Designing a minibinder against archease

How does a small protein grip a surface that mixes charged side chains, greasy patches and exposed backbone? Polar groups give up water when they are buried and need new partners, while nonpolar groups need a close fit. This site on an archaeal archease poses both problems.

The target sequence is: MDQPFRPLRDGVTYREHTADLWVEARGKDIEEVVNRLVNGLYGVIASSMNVKGEGVRKEIQGEGPDLETALVELLSEVLYMFDAGPYVVVESIVSVERGEKWDRINLSGKWYEFEIPEEHMGMEIKAVTYHGTEIRKEGREMVAKVLLDL

The 72-residue starting binder is: MSEAEEFFLRVLEKNPRIAKFLSALLSESESVKINVTDKDDYVEVIFDREGEQNIKMKVYKDGEVEIEQIPN

A model of the two together, with the target as the first chain:
Amino acid sequence: MDQPFRPLRDGVTYREHTADLWVEARGKDIEEVVNRLVNGLYGVIASSMNVKGEGVRKEIQGEGPDLETALVELLSEVLYMFDAGPYVVVESIVSVERGEKWDRINLSGKWYEFEIPEEHMGMEIKAVTYHGTEIRKEGREMVAKVLLDL
Amino acid sequence: MSEAEEFFLRVLEKNPRIAKFLSALLSESESVKINVTDKDDYVEVIFDREGEQNIKMKVYKDGEVEIEQIPN
Repeated sequence: MDQPFRPLRDGVTYREHTADLWVEARGKDIEEVVNRLVNGLYGVIASSMNVKGEGVRKEIQGEGPDLETALVELLSEVLYMFDAGPYVVVESIVSVERGEKWDRINLSGKWYEFEIPEEHMGMEIKAVTYHGTEIRKEGREMVAKVLLDL
Repeated sequence: MSEAEEFFLRVLEKNPRIAKFLSALLSESESVKINVTDKDDYVEVIFDREGEQNIKMKVYKDGEVEIEQIPN
């Protein structure tokens, strides 16, 4: 019935800086990087959690005048779903739409209620910030980083 | 205890949120071996986890910390 979900992924690096935390992800394309950042966000909060039930299919999105803004808006919605539902998405599919003046990042998958055993609890996240958010190409990789307010 | 190990432990003592995060990462592992190496700009800490990918932590001399999962 309940199953463990361990969110930490290869290609995700956490860098502590005073009261904030940088989360950086690398991958072959922007879709993989965003997926790794979503799991990186969960990995800050818990090393493992127990997801419950069958899950509910849902799509959320972040939008903005550029990809960096869309990314922060998307991750803020992920954090909101975590705090308010509470829900986590376990195996998500990311798609990116780029328009002339507006970008959108969509994230869809099955969303589950969850519990976090005390021994697996990490840190609390107050907010995903816009400060220093960056998406860039490095050789054949895409790299993105976001700063979390803890 | 080496100077590098003392530095690592002091940083954890001063950063209880990082210490809790690290504790959570290691919580499902039955056996963890800790290898501390002094590098030029940082102290490197490898948490060798039985049957799982290792955790690498870099503790920079200015107090900045990096954490990532690495292959065995």

All structures and outcomes here come from a structural model, so they are plausible predictions that no experiment has checked. Each trial edits the best design so far, called the baseline. Edited residues always belong to the binder, and the partners they touch belong to the target.

1. Problem: What do L25I and E68G do together? L25, in helix 2, grazes target L8 and S47, while E68, in strand 4, packs and hydrogen-bonds with T13. Solution: The pair is predicted to be deleterious, and the model cannot place the binder reliably. Glycine removes the side chain that meets T13 and may loosen the strand, though L25I could also contribute.

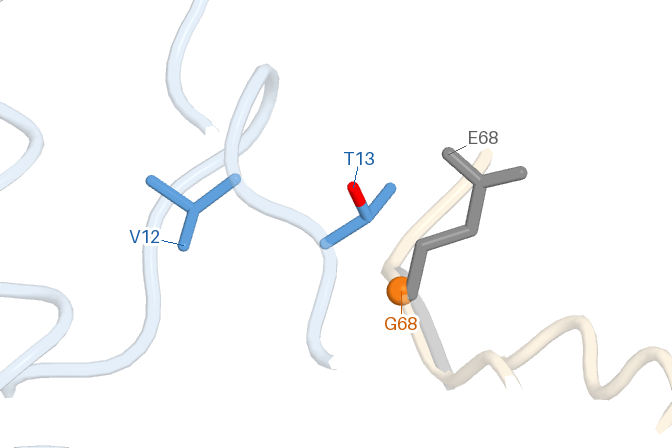
E68G beside target V12 and T13, with the old side chain gray, the new one orange and target residues blue. The close-ups each come from a single predicted structure, whose polar contacts are dashed; the description keeps to bonds found in a majority of the models.

2. Problem: How do K20E and E52D fare? K20, in helix 2, rests on target M121, and loop residue E52 forms a salt bridge with R6. Solution: Predicted affinity decreases, with no dependable binding pose. Charge reversal near the target's acidic E119 may be unfavorable, or aspartate may be too short to reach R6.

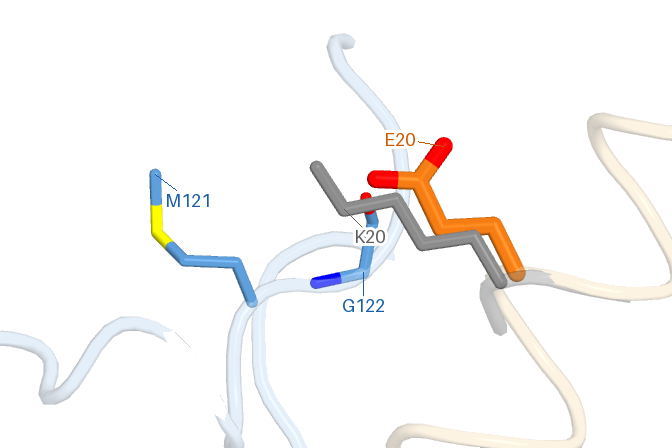
K20E with target M121 and G122.

3. Problem: What follows from R17L and E28D? R17, in helix 2, packs on target M123 and L150 and hydrogen-bonds to the L150 backbone. Loop residue E28 makes a salt bridge with R6 and hydrogen bonds with S48 and H120. Solution: The pair is predicted to be neutral, so the baseline stays. L17 keeps only M123, while D28 holds R6 and H120. The lost L150 and S48 contacts seem dispensable here.

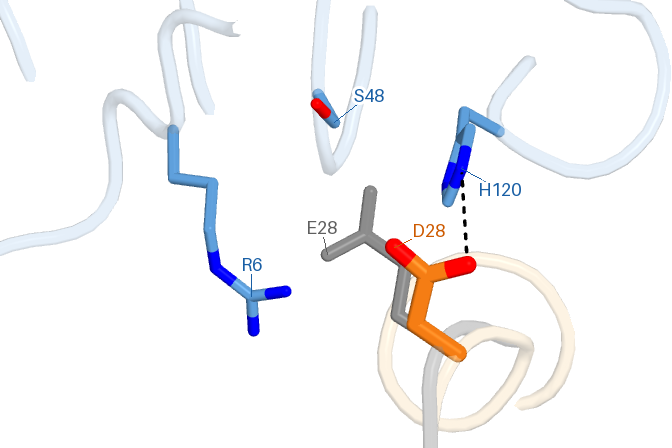
E28D with target R6, S48 and H120.

4. Problem: What happens with E64S and V65T in strand 4? E64 brushes target E16 and H17, and V65 pairs backbone to backbone with E16. Solution: Predicted affinity increases greatly, and both edits enter the baseline. S64 packs on H17, and T65 keeps the backbone bond. Removing a negative charge near E16 may help, and threonine suits a strand, but their contributions cannot be separated.

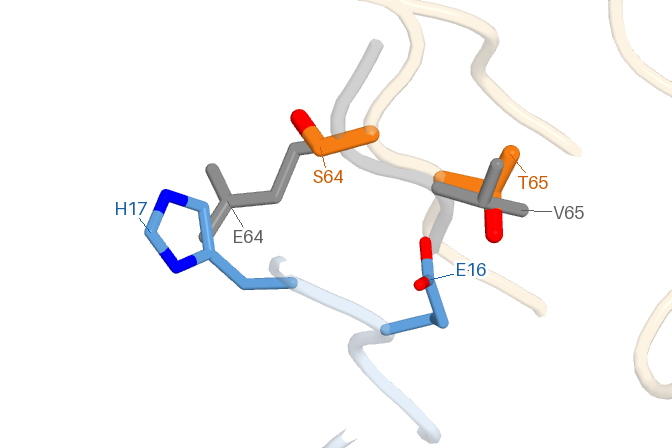
E64S and V65T with target E16 and H17.

5. Problem: How does helix 2 respond to K20R and S23E? K20 lies against target M121, and S23 only skims E119. Solution: The variant is far less likely to bind, by the model, which finds no convincing pose. E23 may repel target E118 and E119, or arginine's broader tip may fit poorly.

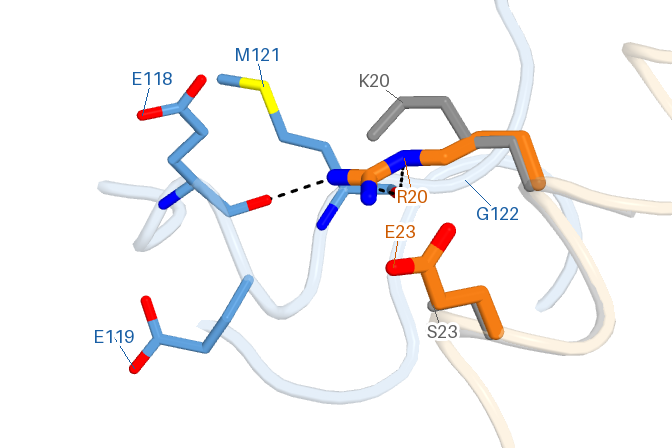
K20R and S23E with target E118, E119, M121 and G122.

6. Problem: What about A24Q with V32I? A24, in helix 2, packs on target H120 and hydrogen-bonds through its backbone to S47. V32, in strand 1, has no lasting target contact. Solution: The pair falls far behind in the prediction, its placement uncertain. Glutamine probably crowds a space that suits alanine, although V32I could disturb the binder's fold.

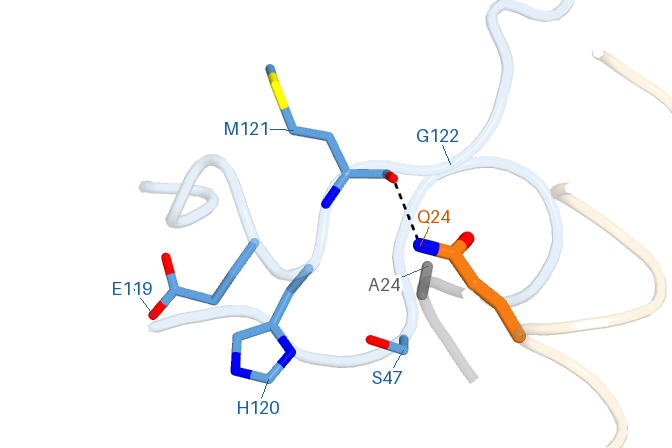
A24Q with target S47, E119 and H120.

7. Problem: Where do L25G and S27A in helix 2 lead? L25 lightly contacts target L8 and S47, while S27 hydrogen-bonds to H120 and the E119 backbone. Solution: They are predicted to impair binding severely, and no reliable pose emerges. Alanine lacks serine's bonding hydroxyl, and glycine may destabilize the helix.

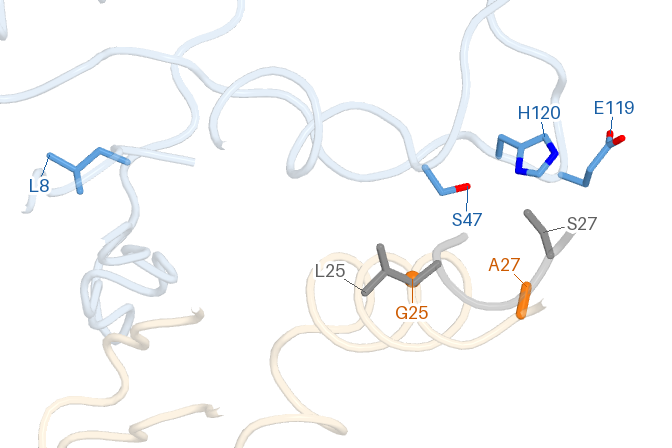
L25G and S27A with target L8, S47, E119 and H120.

8. Problem: What is the effect of R17K and E28V? R17 packs on target M123 and L150, and E28 makes its polar contacts with R6, S48 and H120. Solution: The pair comes out ahead in the prediction and becomes the baseline. K17 keeps M123, V28 packs on R6 and S47, and binder K20 now meets G122. Nonpolar packing may replace the salt bridge at less cost in shed water, though neither edit is tested alone.

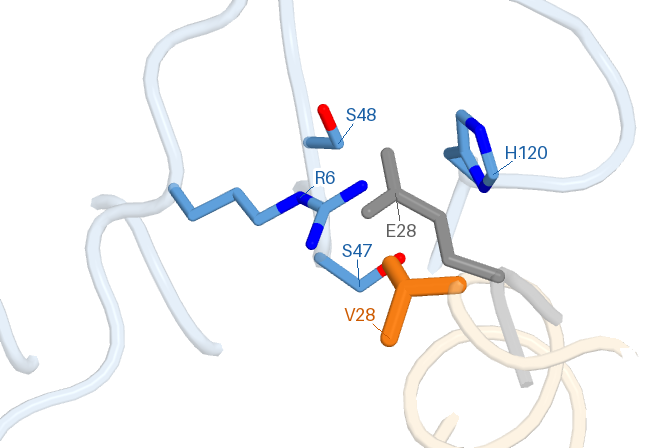
E28V with target R6, S47, S48 and H120.

9. Problem: How do F21Y and Q69L compare with this baseline? F21, in helix 2, sits against target Y14, V44 and M123. Q69, in strand 4, packs on L8 and hydrogen-bonds to D10. Solution: Predicted affinity decreases sharply. Y21 bonds to the G43 backbone but loses Y14, L69 touches L8 and R9 without the D10 bond, and binder K20 leaves G122. The added hydroxyl may shift the ring within its hydrophobic pocket.

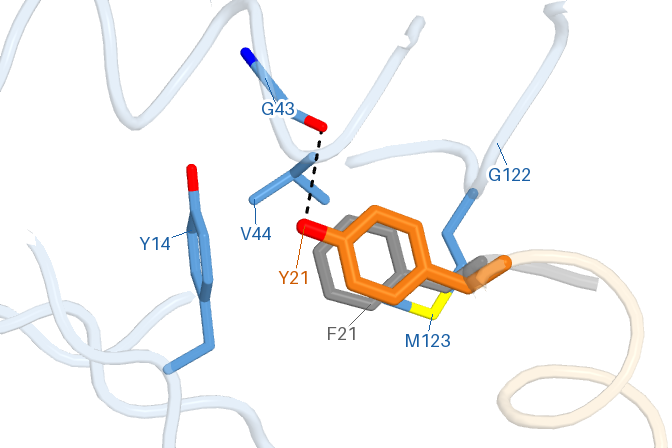
F21Y with target Y14, G43, V44 and M123.

10. Problem: What if F21Y accompanies K17W? K17 touches target M123, which F21 also contacts along with Y14 and V44. Solution: The combination is predicted to be strongly deleterious. W17 packs on E16 and M123, while Y21 bonds to the G43 backbone and retains only V44 for packing. Binder I18 loses E16 and K20 loses G122, suggesting that the extra bulk displaces the helix.

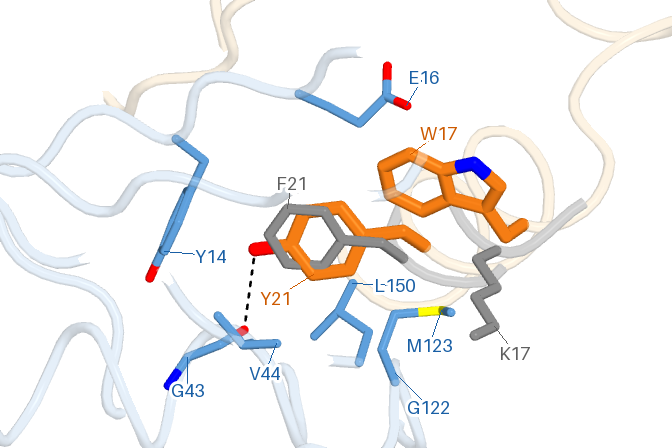
K17W and F21Y with target Y14, E16, G43, V44 and M123.

11. Problem: How does strand 4 take I67F and Q69N? I67 pairs with the backbone of target Y14, and Q69 reaches L8 and D10. Solution: The model puts this variant far behind. F67 keeps the backbone bond and adds packing on Y14, while N69 keeps L8 but loses D10. The shorter amide may fall short of its partner, or the ring may crowd the interface.

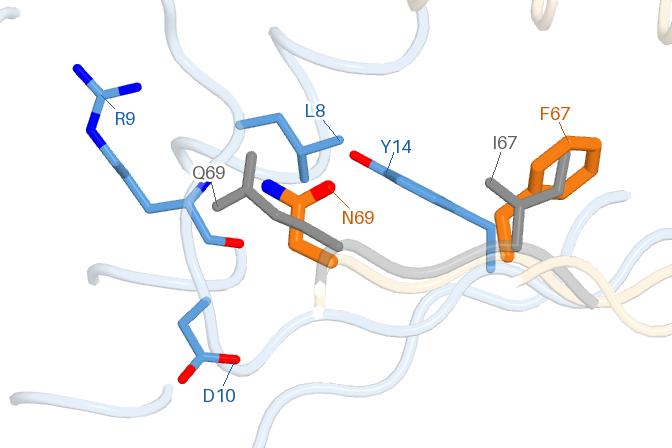
I67F and Q69N with target L8, D10 and Y14.

12. Problem: What comes of A24R and T65Y? A24 contacts target S47 and H120, and T65 pairs with the E16 backbone. Solution: Binding is much less likely, by the model, and the pose is unresolved. As with glutamine, a long side chain at 24 probably lacks room, though tyrosine may share the blame.

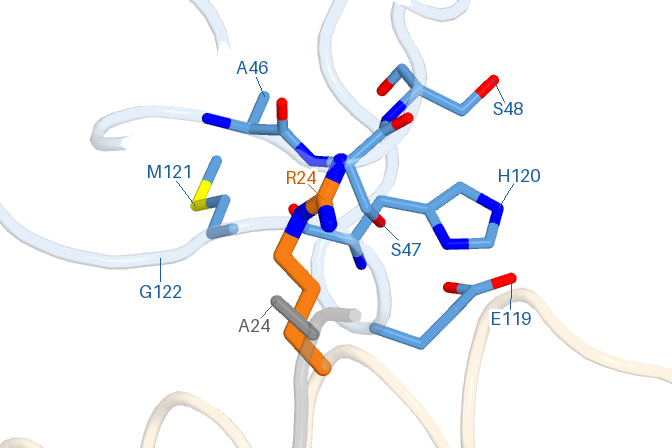
A24R, laid onto the baseline's pose, with target S47, H120 and M121.

13. Problem: What does S27P do alone? S27 packs on target E119 and hydrogen-bonds to its backbone and to H120. Solution: The edit is predicted to impair binding greatly. P27 merely packs on H120, binder A24 loses H120 and V28 loses R6, while K20 trades packing on G122 for a bond to its backbone. Like alanine, proline lacks the hydroxyl, and it may also distort the helix end.

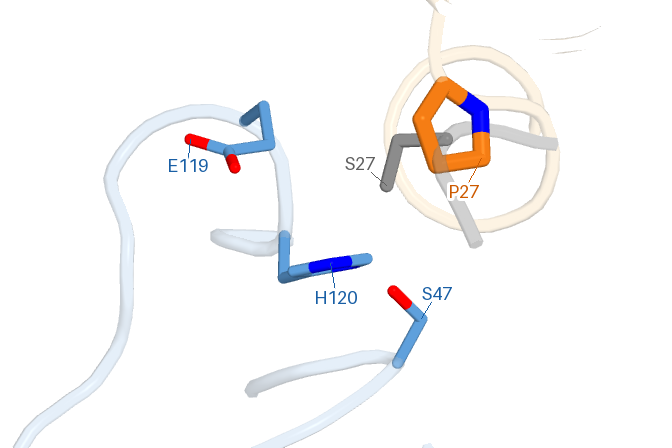
S27P with target S47, E119 and H120.

14. Problem: And E66L alone? E66, in strand 4, packs against target R15 and forms a salt bridge with it. Solution: The edit is predicted to be beneficial and joins the baseline. L66 packs on T13 and R15, and binder K17 gains L150. Covering the nonpolar parts of threonine and arginine is apparently worth more than this salt bridge.

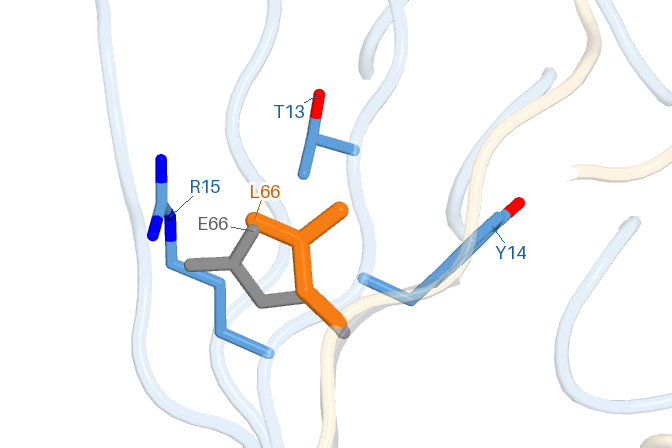
E66L with target T13, Y14 and R15.

15. Problem: What results from I18A and I67V? I18, in helix 2, leans on target E16, and I67 pairs with the Y14 backbone. Solution: Predicted affinity drops steeply, with no trustworthy pose. Both edits remove carbon, which may leave gaps in the packing that supports helix and strand.

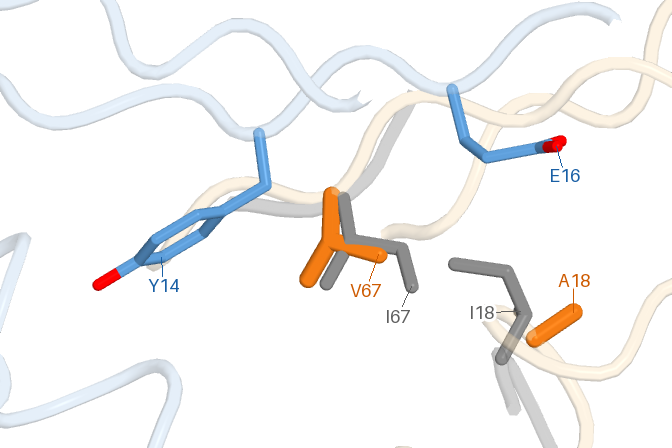
I18A and I67V, laid onto the baseline's pose, with target Y14 and E16.

16. Problem: How does F21Y fare with L66F? F21 contacts target Y14, V44 and M123, and L66 covers T13 and R15. Solution: The pair is predicted to be highly deleterious, and the binder's position becomes uncertain. Every variant containing Y21 has fallen far behind, which implicates the hydroxyl, but a second edit always accompanies it.

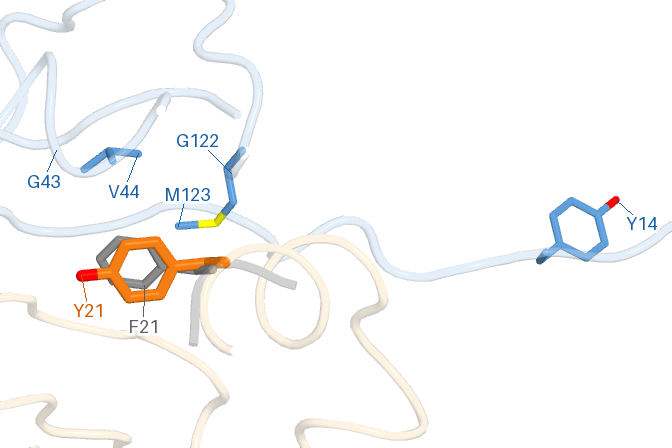
F21Y with target Y14, G43, V44 and M123.

17. Problem: What do K17R and I55V bring? K17 packs on target M123 and L150 and now hydrogen-bonds to the L150 backbone. I55, in strand 3, just reaches L8. Solution: The variant comes out behind in the prediction and is not kept. R17 retains the packing without the hydrogen bond, and V55 makes no steady contact. Either small loss might matter, but the contacts do not settle the cause.

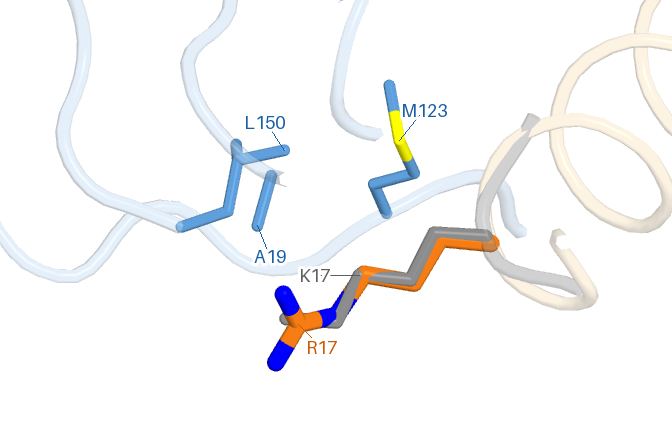
K17R with target M123 and L150.

The best design comes from trial 14 and carries R17K, E28V, E64S, V65T and E66L. It is far ahead of the start in the prediction, with a confidently modelled interface.

Its sequence is: MSEAEEFFLRVLEKNPKIAKFLSALLSVSESVKINVTDKDDYVEVIFDREGEQNIKMKVYKDGSTLIEQIPN

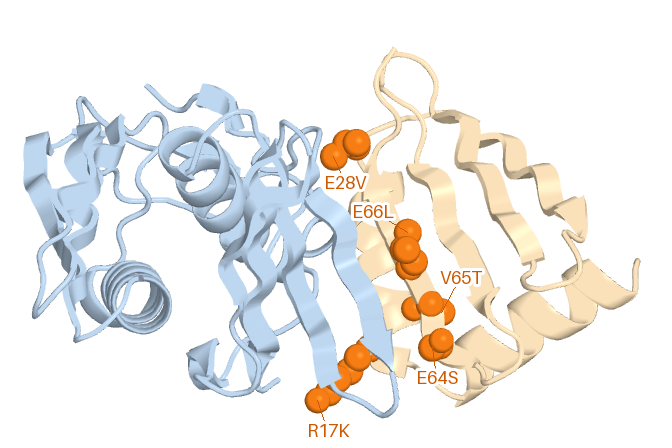
The final complex, with the target pale blue, the binder pale orange and the side chains that differ from the start as orange spheres.

What does this target want? The predictions favor a binder strand that pairs with the backbone of target Y14 and E16 through T65 and I67. Along it, they favor small, uncharged S64, nonpolar L66 over target T13 and R15, and polar E68 and Q69 reaching target T13 and D10.

On helix 2, they favor F21 against target Y14, V44 and M123, tiny A24 beside target H120, and the S27 hydroxyl bonding to target E119 and H120. Binder K17, I18 and K20 flank these contacts, while loop residues V28 and E52 meet target R6 through packing and charge respectively.

The predictions argue against long side chains at binder position 24, tyrosine at 21, glycine at 25 or 68, proline at 27, added acids at 20 or 23, and trimming the isoleucines at 18 and 67. Only S27P and E66L are tested singly, so the other preferences remain inferences from paired edits.